Redesigning an antibody Fv against an Asp23/Gls24 family envelope stress response protein

The target is an Asp23/Gls24 family envelope stress response protein from a Lachnospiraceae bacterium, and the sequence shown may be only one domain of it. The binder is an antibody Fv, a heavy and a light variable domain. Its residues carry the prefixes H: and L:, numbered sequentially along each chain; target residues carry no prefix.

Target sequence: MAENTFTVEEGVTVTDEVMAAIAGLAASDVEGISYIGNGLTRENISHAGASKLSKGIHIIREEDGSITVRLAVVLKYGYEVPKVCHEIQEKVKTNVTNMTGIQVKEVDIRIASVEVNSTGEQA

Starting binder, heavy chain then light chain: VH: EVQLVESGGGLVQPGGSLRLSCAASGYTFDAYTMNWVRQAPGKGLEWVGDIESDTSWRNYNQNFKDRFTISRDKSKNTAYLQMNSLRAEDTAVYYCARAEFLDSGEGVLLYWGQGTLVTVSS VL: DIQMTQSPSSLSASVGDRVTITCRASESVSDDGDTDLNWFQQKPGKAPKLLIYSASSLQSGVPSRFSGSGSGTDFTLTISSLQPEDFATYYCHQDYSSEWAFGQGTKVEIK

The predicted pose of the binder on its target:
């Protein structure tokens, strides 16, 4: 049992690190996220090394061959938390499955904080 | 501002145990990995290990993994280093340090505490 | 793990001198344009301070007289014109592997 690889098709495997990178990119693109754990943002995540991403986005293997993705987020103030989290979950599930064929059983989101938007401006 | 304050250092006999604390403030504690780094007197820096924002995940320098345990308590914004079976060569200043991803995508040890001294002596 | 070796272990220099410190990794710390080699400055009784990350990128607030270069296994920190506040110990650090490591340090002393 290869704990850090998944077979996506004959002769093709994907590591936990690649799965974490796909999940992080998907999550970071959701409106309402300030950053993912350790200060990962949409702007910096594409330059982050896979080994460093694995210290903030975790891939958990399920018995049936699916995965659970765990990540911490800091959200922007003024967004409806259940809606933002649902959107993160759907984007992560969709992008991981579309790119790898691996099923995502669950996306566990821990909201570490809600960040006040810098000015508090409202129209 | 980010502040890290270590405490719990002191004199301990060889074979003893000691628990160090790192109190964090000025940032969202639960969103960041915390590191421990030590420095023996007159010697260089040595990475001890870390505990990630998901407390299930810890990484250790192989030299310490059977004697040292890193933990944290998010309700107190505090990370801990439990040191067991202490030896004279464990005498050092112990720092906690927080990594952060920079705009370039690099994760670096950007914020450091002032350190706490552990002396292991009979 | 990846062993980091600095040279020299210490040096004496005067204000205004150009200082060069080298760091060698036992294995490459570069991967596809991503170089995980950092430089820290430490003054007596103080915590280390980040100077250079990614081998050559200057941290915010660090004077431009500091520069870094290198790739793969061989790296250099240069101080172009040494100032009184630069007398310190300098460490290279790799964060390429999951088990991070520092070099043994280079102490820069006033002549």

The site combines three kinds of surface. Helical residues H47, K52, L53, S54, K55 and G56 form one part, strand residues such as Y35, I36, G37, H58, R70, A72, V73, V74 and R110 form another, and loop residues N38, G39, L40, N44, A48 and A112 complete it. Much of it is basic, with a nonpolar patch around I36, A72, V73 and V74. The starting binder met the basic part with acids: H:D50 paired with the target's K55, H:D54 with R70, H:D30 with R110, and H:E106, L:D36 and L:D95 with K52. H:Y32 and H:F101 packed around the target's N38.

Each effect reported below rests on how a structure prediction model judged the modelled interface; neither the structures nor the outcomes were measured. Each mutant was compared with the incumbent, the best design up to that point.

Consider L:W100->L, in CDR-L3, which was predicted to worsen binding by a large margin. The tryptophan had only grazed the target's K55, and the leucine mutant gave no interface the model was sure of. Loss of the large aromatic ring may be to blame, though so slight a contact does not explain so large a drop. The incumbent stayed.

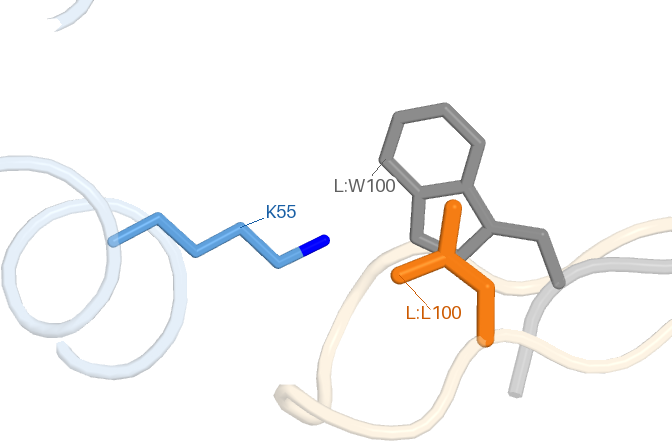
Close-up of L:W100->L beside the target's K55, with the old side chain in gray, the new one in orange and the target in blue. Only one of the repeated predictions is pictured each time, with dashes for its possible hydrogen bonds; the text follows the consensus of the predictions, so the two can differ.

H:Y32->K, in CDR-H1, was predicted to render the binder far less potent than the incumbent at binding the target. The tyrosine had packed against the target's Y35, N38 and G39; with lysine, the model could not settle on a trustworthy interface. The likely reason is loss of the aromatic ring. The substitution was dropped.

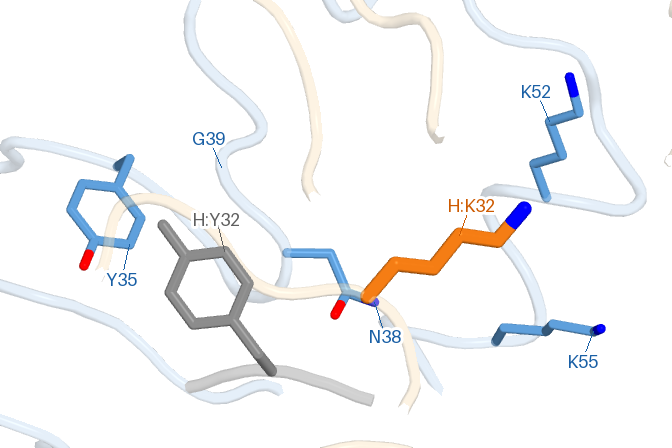
Close-up of H:Y32->K, the mutant laid onto the earlier design's pose, with the target's Y35, N38, G39, K52 and K55.

With H:G107->L, in CDR-H3, predicted binding came out stronger than for the incumbent. The glycine had made only a marginal contact with the target's K52, whereas the leucine packed against N38, K52 and K55. A side chain where there had been none probably covered more of the target, including the nonpolar stretches of the two lysines. This mutant became the incumbent.

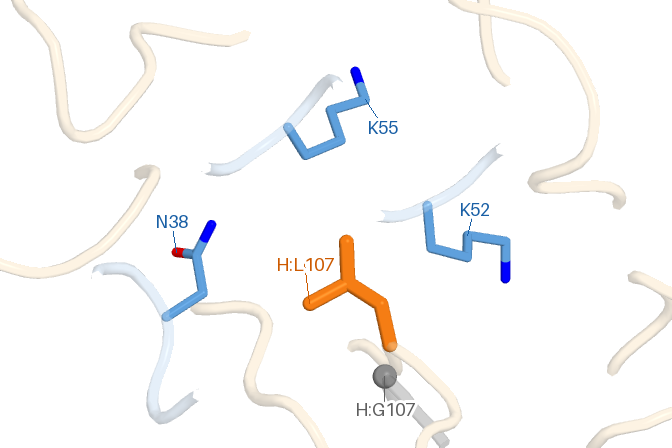
Close-up of H:G107->L with the target's N38, K52 and K55.

Consider H:T55->D, in CDR-H2, which was predicted to improve binding. The threonine had sat at the edge of contact with the target's R110, and the aspartate held no steady contact at all, so the contacts do not explain the gain. One possibility is that an added negative charge suits a largely basic site even at a distance. The substitution was kept, and later mutants carried it.

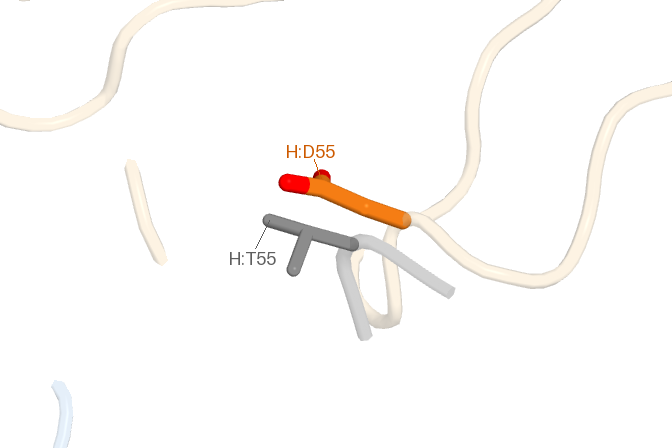
Close-up of H:T55->D, where no target residue lies close enough to be drawn.

H:D103->I, in CDR-H3, was predicted to render the binder about as potent as the incumbent at binding the target. The aspartate had lain near the target's N44 and H47 with little real contact; the isoleucine packed against E43. A nonpolar side chain beside a charged one may gain little, which would fit the neutral result. The incumbent stayed.

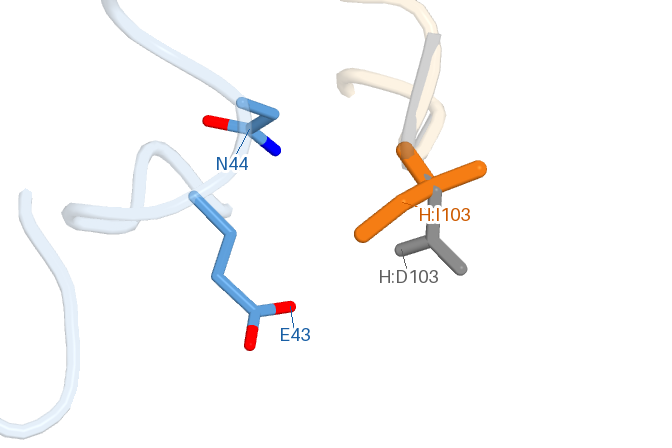
Close-up of H:D103->I with the target's E43 and N44.

With H:T28->L, in CDR-H1, predicted binding came out weaker than for the incumbent. The threonine had packed against the target's V74, A112 and S113, and the leucine kept V74 and S113 but not A112. Elsewhere, H:E52 lost its salt bridge with the target's K55, and H:F101 its packing on A48. The bulkier side chain perhaps fitted less well here. Threonine was retained.

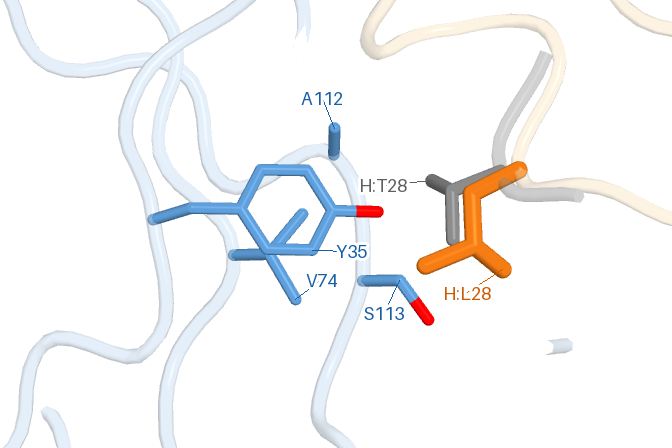
Close-up of H:T28->L with the target's Y35, V74, A112 and S113.

Consider H:L102->I, in CDR-H3, which was predicted to leave binding about unchanged. Both residues made the same contact, a hydrogen bond from the binder's backbone to the target's N44. Since the side chain took no recorded part, exchanging one nonpolar group for another of equal size probably mattered little. The incumbent stayed.

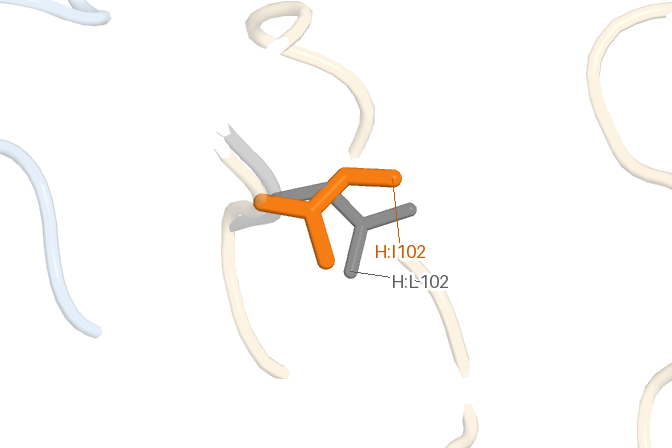
Close-up of H:L102->I, where no target residue lies close enough to be drawn.

The double substitution H:A31->I/H:S53->V, in CDR-H1 and CDR-H2, was predicted to render the binder more potent than the incumbent at binding the target. H:A31 had offered only a backbone-to-backbone hydrogen bond with the target's N38. H:I31 kept that bond and packed against Y35, I36, G37, A72, V73, V74 and A112. H:V53 kept its predecessor's backbone hydrogen bond to R110 and added packing on G37 and G56. Larger nonpolar side chains probably suited this patch, but the pair came together, so neither can be credited alone. Both were carried forward.

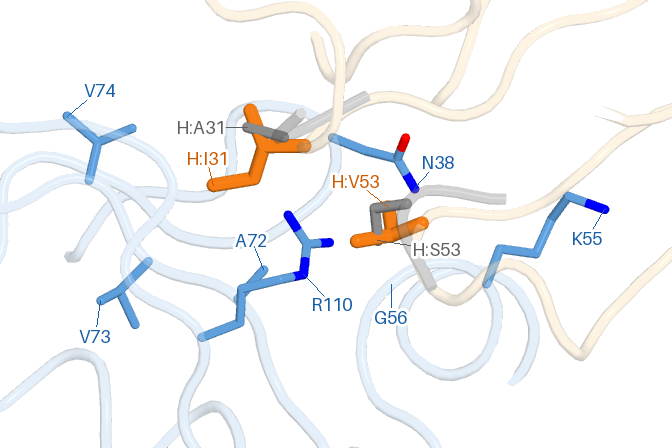
Close-up of H:A31->I/H:S53->V with the target's N38, K55, G56, A72, V73, V74 and R110.

With H:I31->H, predicted binding came out weaker than for the incumbent. The histidine packed only on the target's Y35 and V74, and the backbone bond with N38 disappeared. The whole binder shifted: H:T28 lost its packing on A112 and S113, while H:T33, H:E52 and H:V53 gained contacts with N38. A polar ring probably suits this nonpolar patch less well than isoleucine. H:I31 was retained.

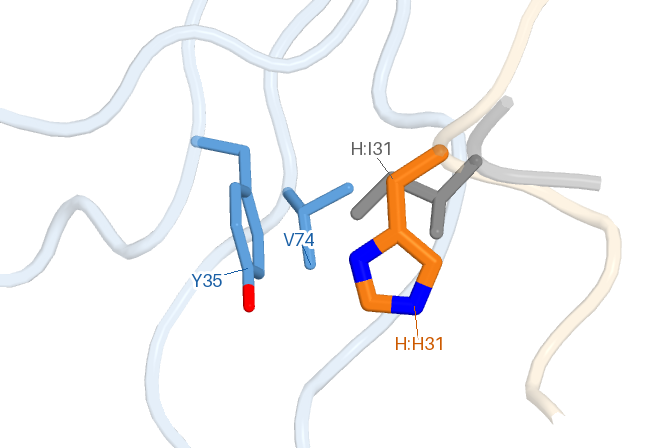
Close-up of H:I31->H, the old binder laid onto the new pose, with the target's Y35 and V74.

Consider H:A99->L, in CDR-H3, which was predicted to leave binding about where it was. The alanine had come only just within reach of the target's N38, and the leucine packed against K55. However, L:W100 lost its own packing on K55, and H:T28 exchanged packing on S113 for a hydrogen bond to it. The added bulk may simply have traded one contact for another. The incumbent stayed.

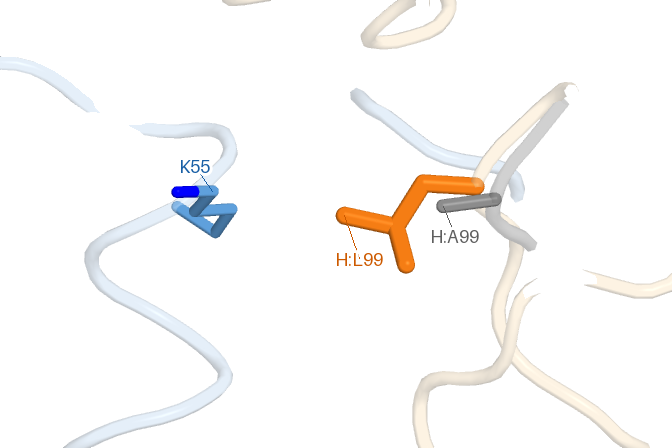
Close-up of H:A99->L with the target's K55.

H:Y32->D was predicted to render the binder far less potent than the incumbent at binding the target. The aspartate retained only a marginal contact with the target's N38, in place of the tyrosine's packing on Y35, N38 and G39. H:T28 also lost its packing on A112 and S113, and H:D30 its backbone hydrogen bond to R110. With lysine and aspartate both failing here, charge alone is a poor explanation; the missing aromatic ring fits both. Tyrosine was retained.

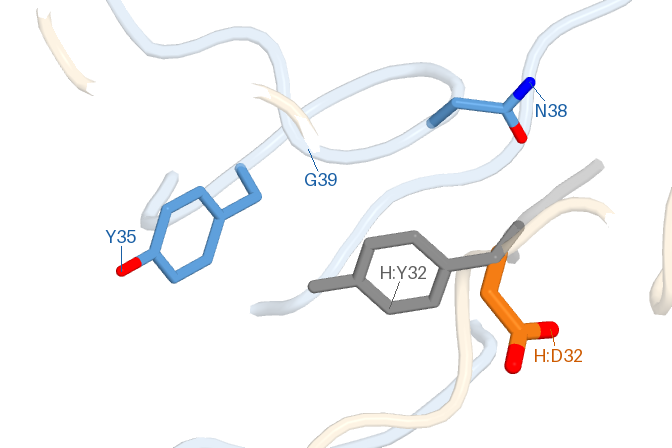
Close-up of H:Y32->D with the target's Y35, N38 and G39.

With H:G105->T, in CDR-H3, predicted binding came out weaker than for the incumbent. The glycine had lain close to the target's N44, H47 and A48 without firm contact, and the threonine did no better beside H47 and K52. Meanwhile, H:F101 lost its backbone bond with N38 and its packing on L53. Even a modest side chain may have disturbed the neighboring contacts. Glycine was retained.

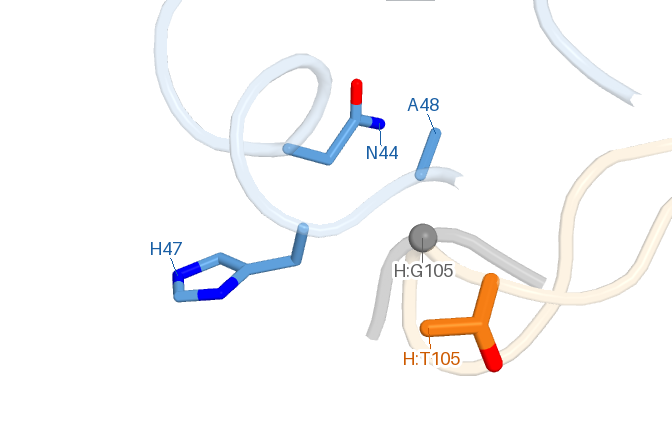
Close-up of H:G105->T with the target's N44, H47 and A48.

Consider H:F101->W/H:S104->L, both in CDR-H3, which were together predicted to worsen binding. The phenylalanine had packed against the target's N38, L40, A48, K52 and L53. The tryptophan instead packed on G39, L40, N44 and A48, and its side chain hydrogen-bonded to the backbone of N38 and G39. H:L104 gained packing on E43 and H47, but the binder shifted. The larger ring may have fitted poorly, though the pairing leaves either substitution open to blame. Neither was kept.

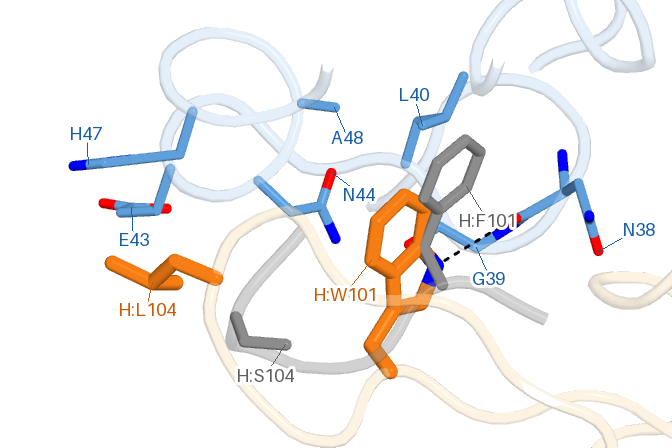
Close-up of H:F101->W/H:S104->L with the target's N38, G39, L40, E43, N44, H47 and A48.

L:D36->S, in CDR-L1, was predicted to render the binder about as potent as the incumbent at binding the target. The aspartate's salt bridge with the target's K52 became a hydrogen bond from serine. L:D95 lost a backbone hydrogen bond to the same lysine, but its salt bridge was not among the losses. That remaining acid may explain why the loss of one charge was tolerated. The incumbent stayed.

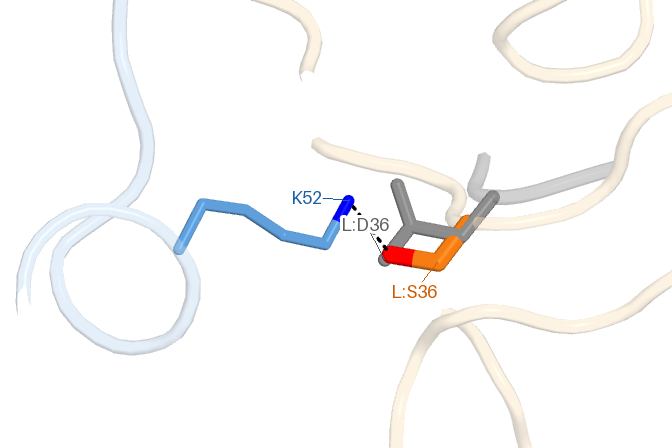
Close-up of L:D36->S with the target's K52.

With H:V53->A, predicted binding came out weaker than for the incumbent. The backbone hydrogen bond to the target's R110 survived, but the packing on G37 and G56 did not. This mutant isolated the position: with everything else held constant, valine was favored over alanine, probably because its larger nonpolar side chain covers more surface. Valine was retained.

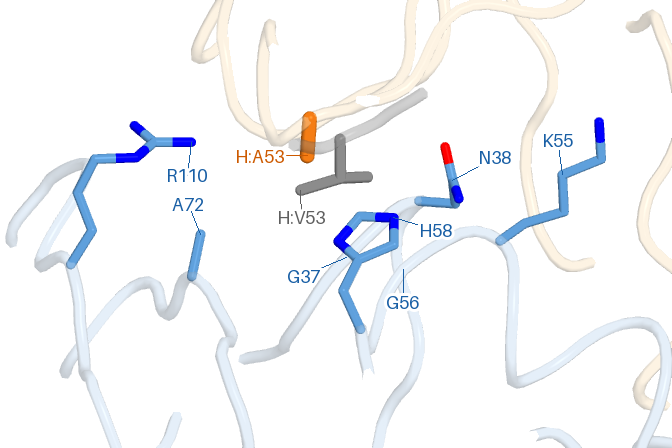
Close-up of H:V53->A with the target's G37, N38, K55, G56, H58, A72 and R110.

Consider H:G105->Y, which was predicted to worsen binding. The tyrosine did pack against the target's H47 and A48, and H:E106 gained a salt bridge with K52. Against that, H:F101 lost its packing on L53, and H:L102 its backbone hydrogen bond to N44. As with threonine, a side chain here may have cost its neighbors more than it earned. Glycine was retained.

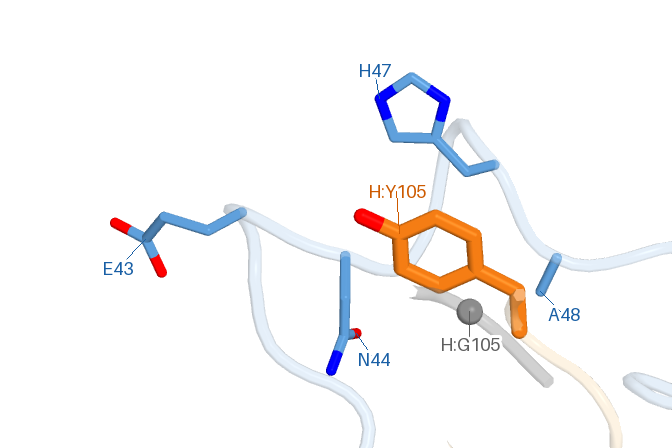
Close-up of H:G105->Y with the target's E43, N44, H47 and A48.

H:Y32->I/H:E100->K, in CDR-H1 and CDR-H3, was predicted to render the binder far less potent than the incumbent at binding the target. The isoleucine packed on the target's G37 and N38 but lost Y35 and G39, while residue H:100 had only a slight contact with N38 before and after. The binder shifted, and H:D30 gave up its backbone bond to R110 for contacts with Y35. Loss of the aromatic ring is again a plausible reason, but the lysine's share cannot be separated. Neither substitution was kept.

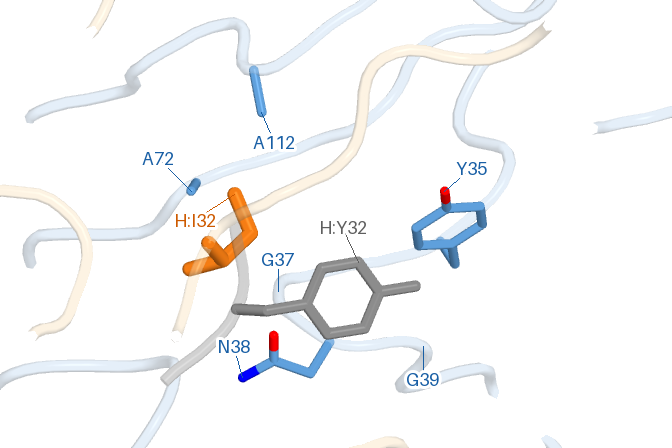
Close-up of H:Y32->I from the double mutant, with the target's Y35, G37, N38, G39, A72 and A112.

The overall best was therefore the mutant carrying H:G107->L, H:T55->D, H:A31->I and H:S53->V, predicted to bind far more strongly than the starting design.

Final binder, heavy chain then light chain: VH: EVQLVESGGGLVQPGGSLRLSCAASGYTFDIYTMNWVRQAPGKGLEWVGDIEVDDSWRNYNQNFKDRFTISRDKSKNTAYLQMNSLRAEDTAVYYCARAEFLDSGELVLLYWGQGTLVTVSS VL: DIQMTQSPSSLSASVGDRVTITCRASESVSDDGDTDLNWFQQKPGKAPKLLIYSASSLQSGVPSRFSGSGSGTDFTLTISSLQPEDFATYYCHQDYSSEWAFGQGTKVEIK

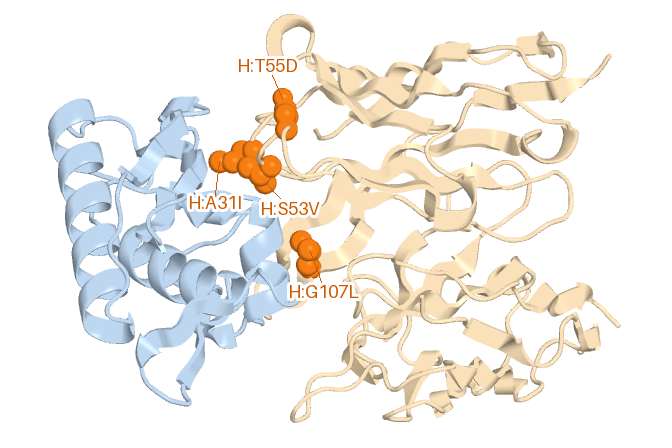
The whole final complex, with the target in pale blue, the binder in pale orange and the side chains that differ from the start as orange spheres.

What does this target want from a binder? The predictions favor an aromatic side chain at H:Y32, over the target's Y35, N38 and G39: lysine and aspartate both failed badly there, as did isoleucine, although that came with a second change. They also favor tryptophan over leucine at L:W100. Against the strand patch they favor nonpolar side chains, with isoleucine over histidine at H:31 and valine over alanine at H:53. Leucine at H:107 was favored over glycine, lying across N38, K52 and K55.

The basic residues K52, K55, R70 and R110 appear well matched by acids. The gain from H:D55 agrees with this, but no contact accounts for it, and the neutral result at L:D36 suggests that not every acid is essential. H:F101 sits at the center of the modelled interface, though its only test was paired with another substitution.

The predictions advise against adding any side chain at H:G105, enlarging H:T28 to leucine, or placing a polar group against the nonpolar patch. They also warn that a new contact is not a gain in itself: several mutants made one and lost others nearby.